Mutating a nanobody against a BTB domain-containing protein

The target is a BTB domain-containing protein from the grass family, Poaceae.

Target sequence, possibly a single domain: MARSLSPASSPSAATAGASDEKVKVQAKSDFQISYTGQVDEPPWLGDLLESEKGADVVFEVGGQTLAAHRCVLAARSPVFKAELYGLMKEGGTAAGAVHIEDIEPRVFKVLLRFMYTDSLPEMEEEDVMCQHLLVAADRYNLERLKLICEEKLCRHISVGTVWNILPLADQHHCDGLKKACFDFLGSLANLSAVVASDGFKHLCRSCPSLMEELVVTLALPGSHA

Starting nanobody, numbered sequentially along the chain: EVQLVESGGGLVQPGGSLRLSCAASGFIFVLYSFSWVRQAPGKGLEWVSYISSLGTETNYADSVKGRFTISRDNSKNTLYLQMNSLRAEDTASYYCARHRRGSKEIDVWGQGTLVTVSS

Structure prediction before any mutation:
């Protein structure tokens, strides 16, 4: 489940470069074409999304329209597969826009691009944006995107963010992110700072069972990393 | 128990300033956009200002442009309205309003705070 979050490995430090190279005369062919050029970025699915060529579905999101390709969305999301291919009007054409509720248009644009490119752009307000994307990824069953958002949000846990991130992780069953929030609060310095804040009062009123869970977790020996 | 609680209203002279606050609880604040809406005595509701959930979009009614500034502080779950150069016609009860996510529809209202601008 969390196996996809492994960091990239560094190269081994055991590189031995001493070698006695003997260049043989290569008389038969000139296959020694040195090719150090960067491969030009060919047109890919991101360009398809932006060009809208062959688009066959239109979404209406917060008063904006966004064109997309059913086959791409269905390949990436079981929810879109069911929605776009499961129940079609008789006649099967020009059904009008698909309404998307409860998602900001800017968030939905990033969600679409992720489905086409499998990558996230650099995002301003990354902590807030990732919270929106985590909710959307959960809604559309985009497990990889959900895990990416969890990883990014772990790095954004702070006194100023934990009371928004923790309830979000609980509501969307993000066990790793929830544990990271509890580990953060397991530090006496962090807990003291959070208890003094207005966010703590809001959490106590909003999520009493989550606060009970926190107390139990903090009482267990060895809950720190 | 979703709640929006406004504060900061009061009596002020024309040309003065006030800052209204709206403390939010019972929901994940960063996921929502907000508006300020006001109601002058004996009149209907008038939309005043809007701020998006990402904080990147703000809008104002023409009657308050250049004088009022909406802002939010996600670390405190609080919405603000800075009101400068106040006029008698700004006298109203001011309400904090939460929009349904991704919508202009308002689904939660505060109790309001009274602002009176008079000599």
């Amino acid at each position: 489940m969390a196996r996809s979050l492994s960091p990239a490995s560094s190269p081994s430090a055991a590189t031995a470069g001493a070698s006695d190279e003997k260049v043989k005369v290569q008389a038969k062919s000139d296959f020694q074409i040195s090719y150090t050029g960067q491969v030009d970025e060919p047109p890919w699915l991101g360009d398809l999304l932006e060009s809208e060529k062959g688009a066959d579905v239109v979404f209406e999101v917060g008063g904006q329209t966004l064109a997309a390709h059913r086959c791409v969305l269905a390949a990436r999301s079981p929810v879109f597969k069911a929605e776009l291919y499961g129940l079609m009007k008789e006649g099967g054409t020009a059904a009008g826009a698909v309404h998307i509720e409860d998602i900001e248009p800017r968030v939905f644009k990033v969600l679409l691009r992720f489905m086409y490119t499998d990558s996230l752009p650099e995002m301003e307000e990354e902590d807030v944006m990732c919270q929106h994307l985590l909710v959307a990824a959960d809604r559309y069953n985009l497990e990889r995107l959900k895990l990416i958002c969890e990883e990014k949000l772990c790095r954004h846990i702070s006194v100023g963010t934990v009371w928004n991130i923790l309830p979000l992780a609980d509501q969307h069953h993000c066990d790793g992110l929830k544990k990271a929030c509890f580990d953060f609060l397991g530090s006496l310095a962090n807990l003291s700072a959070v208890v003094a804040s207005d966010g703590f009062k809001h959490l106590c009123r909003s999520c009493p069972s989550l606060m009970e869970e926190l107390v139990v977790t903090l009482a267990l020996p060895g809950s720190h990393a | 128990e979703v709640q929006l609680v406004e504060s900061g209203g009061g009596l002020v002279q024309p040309g003065g300033s006030l800052r209204l606050s709206c403390a939010a609880s019972g929901f994940i604040f960063v996921l929502y956009s907000f508006s300020w809406v006001r109601q002058a005595p004996g009149k209907g509701l008038e939309w005043v200002s809007y701020i998006s959930s990402l904080g990147t979009e703000t809008n104002y009614a023409d009657s308050v442009k250049g004088r009022f500034t909406i802002s939010r502080d996600n670390s405190k779950n609080t919405l603000y309205l800075q009101m400068n150069s106040l006029r008698a016609e700004d006298t109203a009860s001011y309400y904090c309003a939460r929009h349904r996510r991704g919508s202009k529809e308002i689904d939660v209202w505060g109790q309001g705070t009274l602002v009176t601008v008079s000599s």

All structures and binding effects here are inferred by computation rather than measured.

For the R101H variant, predicted binding is far worse than for its parent, the starting nanobody. Arg101 in the binder's CDR3 lies against target Asp102 and hydrogen-bonds to that residue's backbone through both its own backbone and its side chain. With histidine, the nanobody cannot be placed reliably on the target. A short, mostly neutral ring probably cannot replace arginine's flexible reach toward this acidic loop.

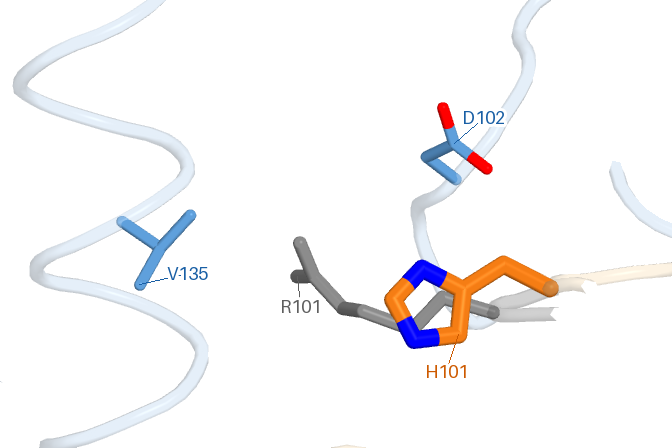
R101H is overlaid on the parent's pose near target Asp102 and Val135, with the old side chain gray, the new one orange and target residues blue. Dashes in these pictures mark polar contacts in a single prediction; a bond that most other predictions lack is treated as absent in the text.

With G102L, modelled binding suffers. Gly102 in CDR3 only grazes target Gly62, Ile103 and Glu104, whereas leucine rests along target residues Glu101 to Glu104. The nanobody shifts, and its CDR1 loses contacts with target Ser206, Asn164 and Gln131. The extra bulk seems to gain local contact at the expense of the overall fit, and the parent stays.

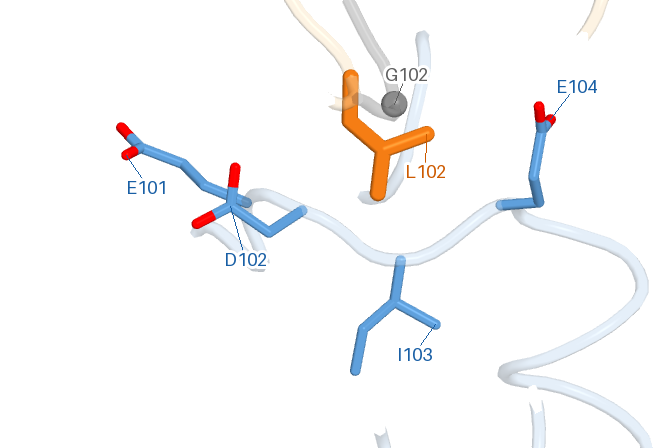
G102L is shown with target Glu101, Asp102, Ile103 and Glu104.

Checked in silico, S53R with T56Q looks like a large downgrade. In the parent's CDR2, Ser53 hydrogen-bonds to target Glu104 and His132, and Thr56 to target Arg106. The variant has no dependable binding position. Longer side chains may not fit where these small hydroxyl groups sit, though neither mutation is tested alone.

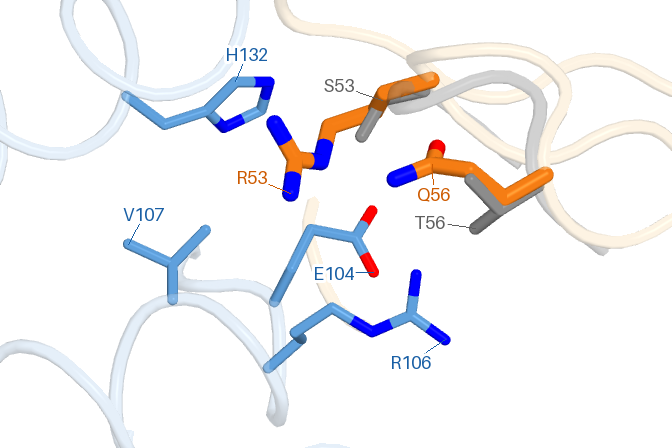
S53R and T56Q are overlaid on the parent's pose beside target Glu104, Arg106, Val107 and His132.

For the variant with G26R and I28Y, both in CDR1, predicted binding is about the same. Tyr28 keeps isoleucine's contacts with target Pro167 and Leu168 and adds a hydrogen bond to target Gln171. However, Arg26 only brushes target Ser206, where glycine makes a backbone hydrogen bond. Binder Val30 also loses its hydrogen bond to target His132, and binder Leu31 its contact with target Val135. Gains and losses may cancel, and neither mutation is kept.

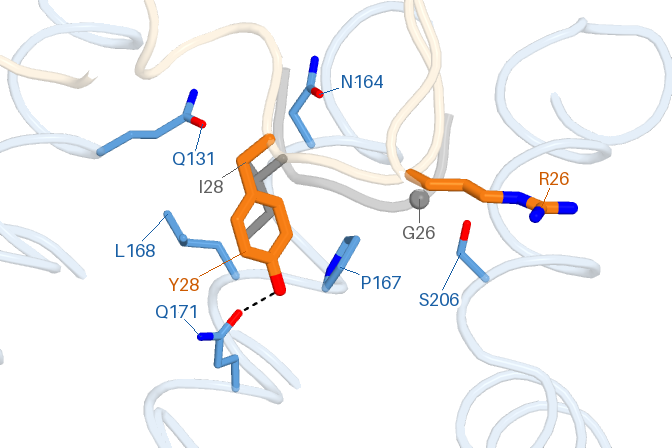
I28Y and G26R are shown with target Gln131, Asn164, Pro167, Leu168, Gln171 and Ser206.

With V30I and S52G, computed binding is essentially unaffected. In CDR1, Ile30 keeps valine's contacts with target His132 and Asn164 and also reaches Val128 and Gln131. Position 52 in CDR2 makes no steady contact before or after. Binder Leu54 trades target Val128 for Val107 and His132, so the packing changes without evident benefit, and the parent stays.

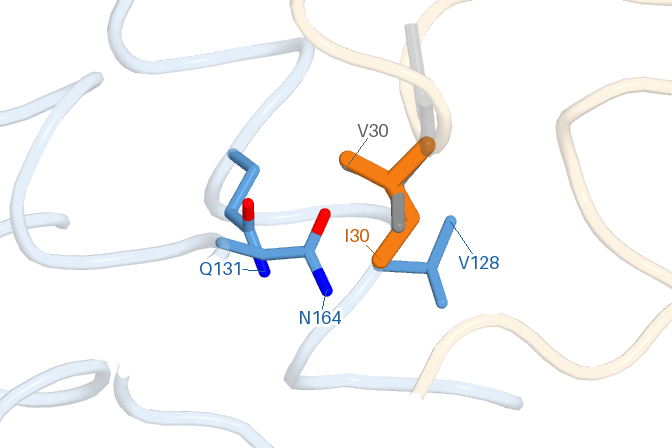
V30I is shown with target Val128, Gln131 and Asn164.

In silico, V30I with R101F looks like a severe downgrade. No trustworthy complex emerges to show new contacts. Since V30I is tolerated in the previous variant, the likelier cause is phenylalanine, whose ring cannot make arginine's side-chain hydrogen bond to target Asp102.

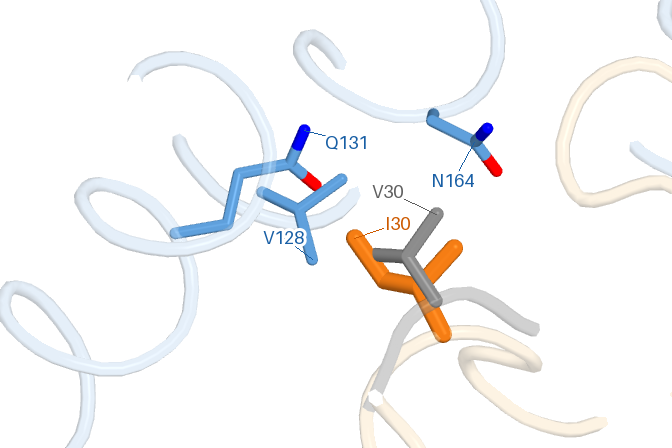
V30I is drawn beside target Val128, Gln131 and Asn164.

For the variant with I28T and R101H, binding is predicted to be far worse. The parent's Ile28 rests against target Pro167 and Leu168 and its Arg101 holds target Asp102, but the variant's placement is uncertain. R101H does similar damage alone, so little can be learned about threonine at position 28.

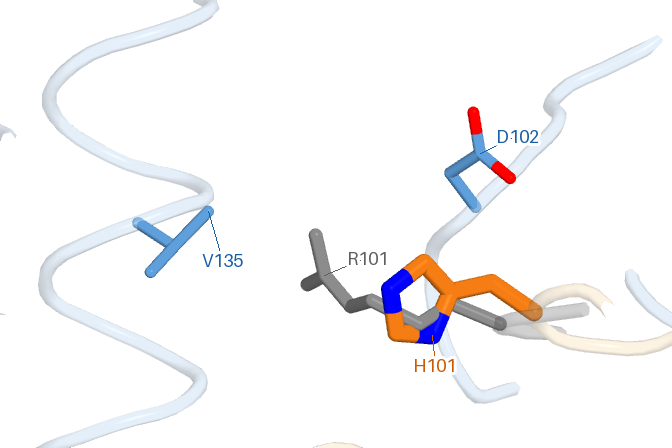
R101H is overlaid on the parent's pose beside target Asp102 and Val135.

With F27Y and R100W, modelled binding suffers greatly. Phe27 in CDR1 hardly meets target Ser206, while Arg100 in CDR3 forms salt bridges with target Glu101 and Asp102. The variant finds no convincing position on the target. Replacing that positive charge with a bulky neutral ring is the more plausible cause, although the two mutations are not separated.

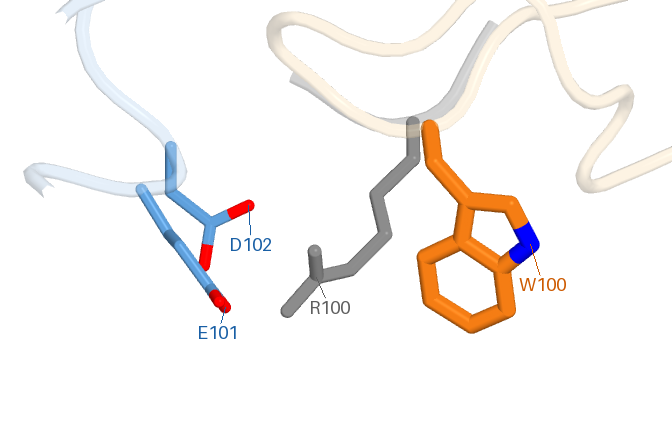
R100W is overlaid on the parent's pose beside target Glu101 and Asp102.

Checked computationally, T56S with R101Y looks like a large downgrade. The mutations alter the binder residues that hydrogen-bond to target Arg106 and Asp102, and the resulting complex is too uncertain to interpret. Serine retains threonine's hydroxyl group, so suspicion falls mainly on the tyrosine.

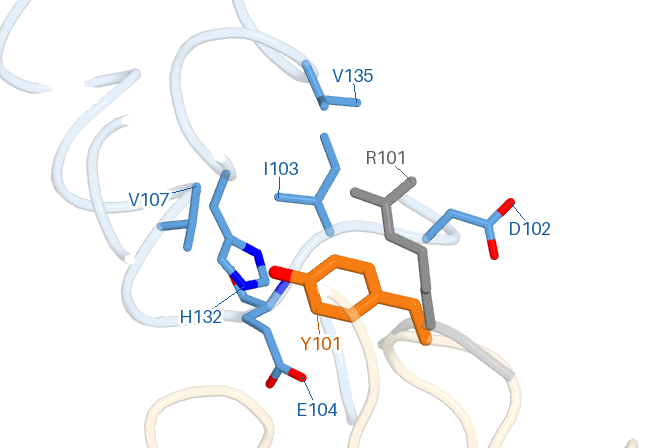
R101Y is overlaid on the parent's pose among target Asp102, Ile103, Glu104, Val107, His132 and Val135.

For R101Y alone, predicted binding is far worse. Again no reliable placement emerges once arginine's hold on target Asp102 is disturbed, so this mutation is enough to account for the previous result. Every ring tried at binder position 101 fares badly, suggesting that rigid, bulky side chains suit this spot poorly. The starting nanobody remains the parent.

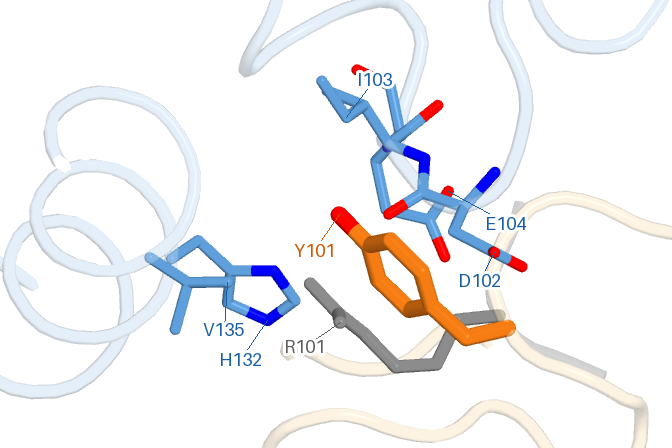
R101Y is overlaid on the parent's pose among target Asp102, Ile103, Glu104, His132 and Val135.

With L54F and G102A, computed binding improves greatly. Leu54 in CDR2 touches target Arg106, Val128 and Met129. Phenylalanine keeps these and adds Val107 and His132, probably filling this largely hydrophobic patch between helices more completely. In CDR3, Ala102 settles against target Asp102, Ile103 and Glu104, a stretch that glycine only skims, with much less bulk than leucine.

Elsewhere, binder Thr56 gains contact with target Glu125, binder Leu31 leaves target Val135, and binder Arg101 loses its backbone-to-backbone hydrogen bond with target Asp102. Neither mutation can be credited alone, and both pass into the new parent.

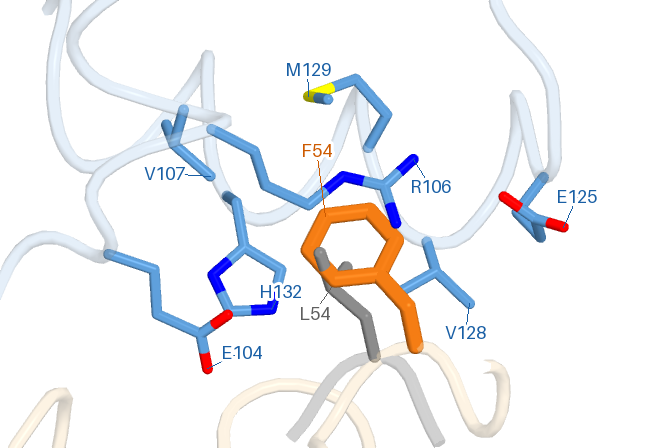
L54F is shown with target Glu104, Arg106, Val107, Glu125, Val128, Met129 and His132.

Checked in silico, V30T looks like an upgrade. In this parent, Val30 touches target Val128, Gln131 and Asn164. Threonine gives up Val128 but adds a hydrogen bond to Gln131, while keeping the backbone hydrogen bond to target His132. Binder Leu31 also regains target Val135. A hydroxyl group on a valine-sized side chain appears to suit these polar neighbours, and V30T is carried forward.

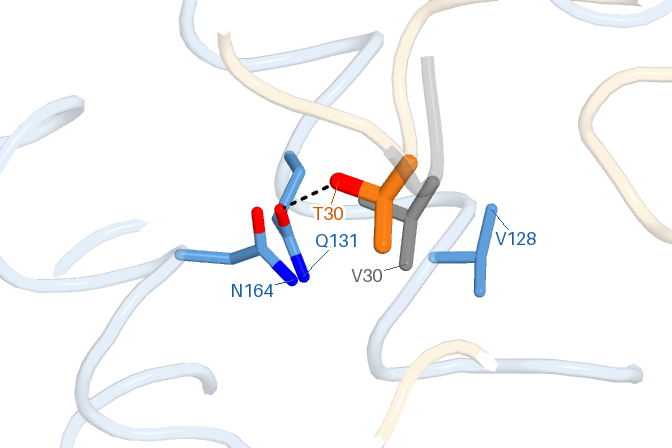
V30T is shown with target Val128, Gln131 and Asn164.

For the variant with I28Q and S52D, predicted binding is better. The parent's Ile28 lies against target Pro167, Leu168 and Gln171. Glutamine retains Leu168 and hydrogen-bonds to target Gln131 and the backbone of Asn164. Binder Asp52 just reaches target Arg106, perhaps adding some charge attraction where serine has no steady contact.

In exchange, binder Phe29 and Thr30 lose backbone hydrogen bonds to target Asn164 and His132 respectively, and binder Leu31 loses target Val135. The new polar contacts may outweigh these losses, but each mutation's share is unknown. Both join the parent.

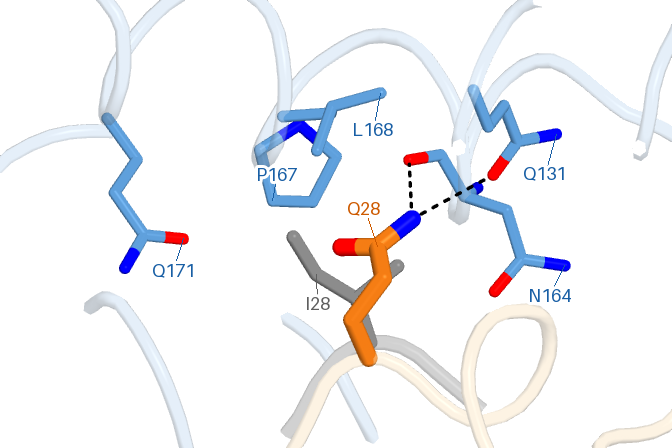
I28Q is shown with target Gln131, Asn164, Pro167, Leu168 and Gln171.

With G26N and R101S, modelled binding suffers. Binder Asn26 touches target Ser206 but lacks glycine's backbone hydrogen bond. Binder Ser101 keeps arginine's contact with target Asp102 and adds a hydrogen bond to its backbone, though the positive charge is gone. Binder Gln28 also loses its hydrogen bond to target Gln131, and binder Ala102 its contact with target Asp102. Either mutation could be responsible, and neither is kept.

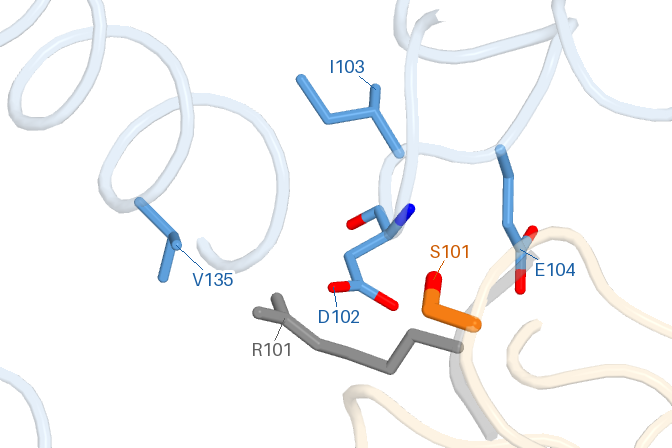
R101S is shown with target Asp102, Ile103, Glu104 and Val135.

The best design overall carries I28Q, V30T, S52D, L54F and G102A. It is predicted to bind far better than the starting nanobody, with a confidently modelled interface.

Final sequence: EVQLVESGGGLVQPGGSLRLSCAASGFQFTLYSFSWVRQAPGKGLEWVSYIDSFGTETNYADSVKGRFTISRDNSKNTLYLQMNSLRAEDTASYYCARHRRASKEIDVWGQGTLVTVSS

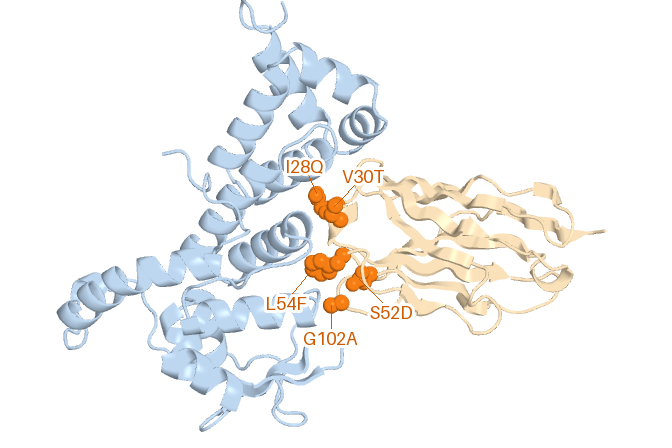
The final complex is shown with the target pale blue, the binder pale orange and the side chains that differ from the start as orange spheres.

The predictions favor an aromatic side chain at binder position 54, against target Val107, Val128, Met129 and His132, together with a small alanine at binder position 102. In CDR1 they favor hydrogen-bonding partners for target Gln131: threonine at 30, and glutamine at 28, which is tested only alongside aspartate at 52. Unchanged binder residues support these contacts, with Gly26 meeting target Ser206, Leu31 and Ser53 meeting target His132, Thr56 meeting target Glu125, and framework Asn74 and Asn77 meeting target Asn164.

They also favor keeping the binder's arginines at 100 and 101 near the target's acidic loop, although the final contacts do not explain a need for Arg100. The changes to avoid are rings at binder position 101, leucine at 102, and the paired mutations S53R with T56Q, F27Y with R100W, and G26N with R101S.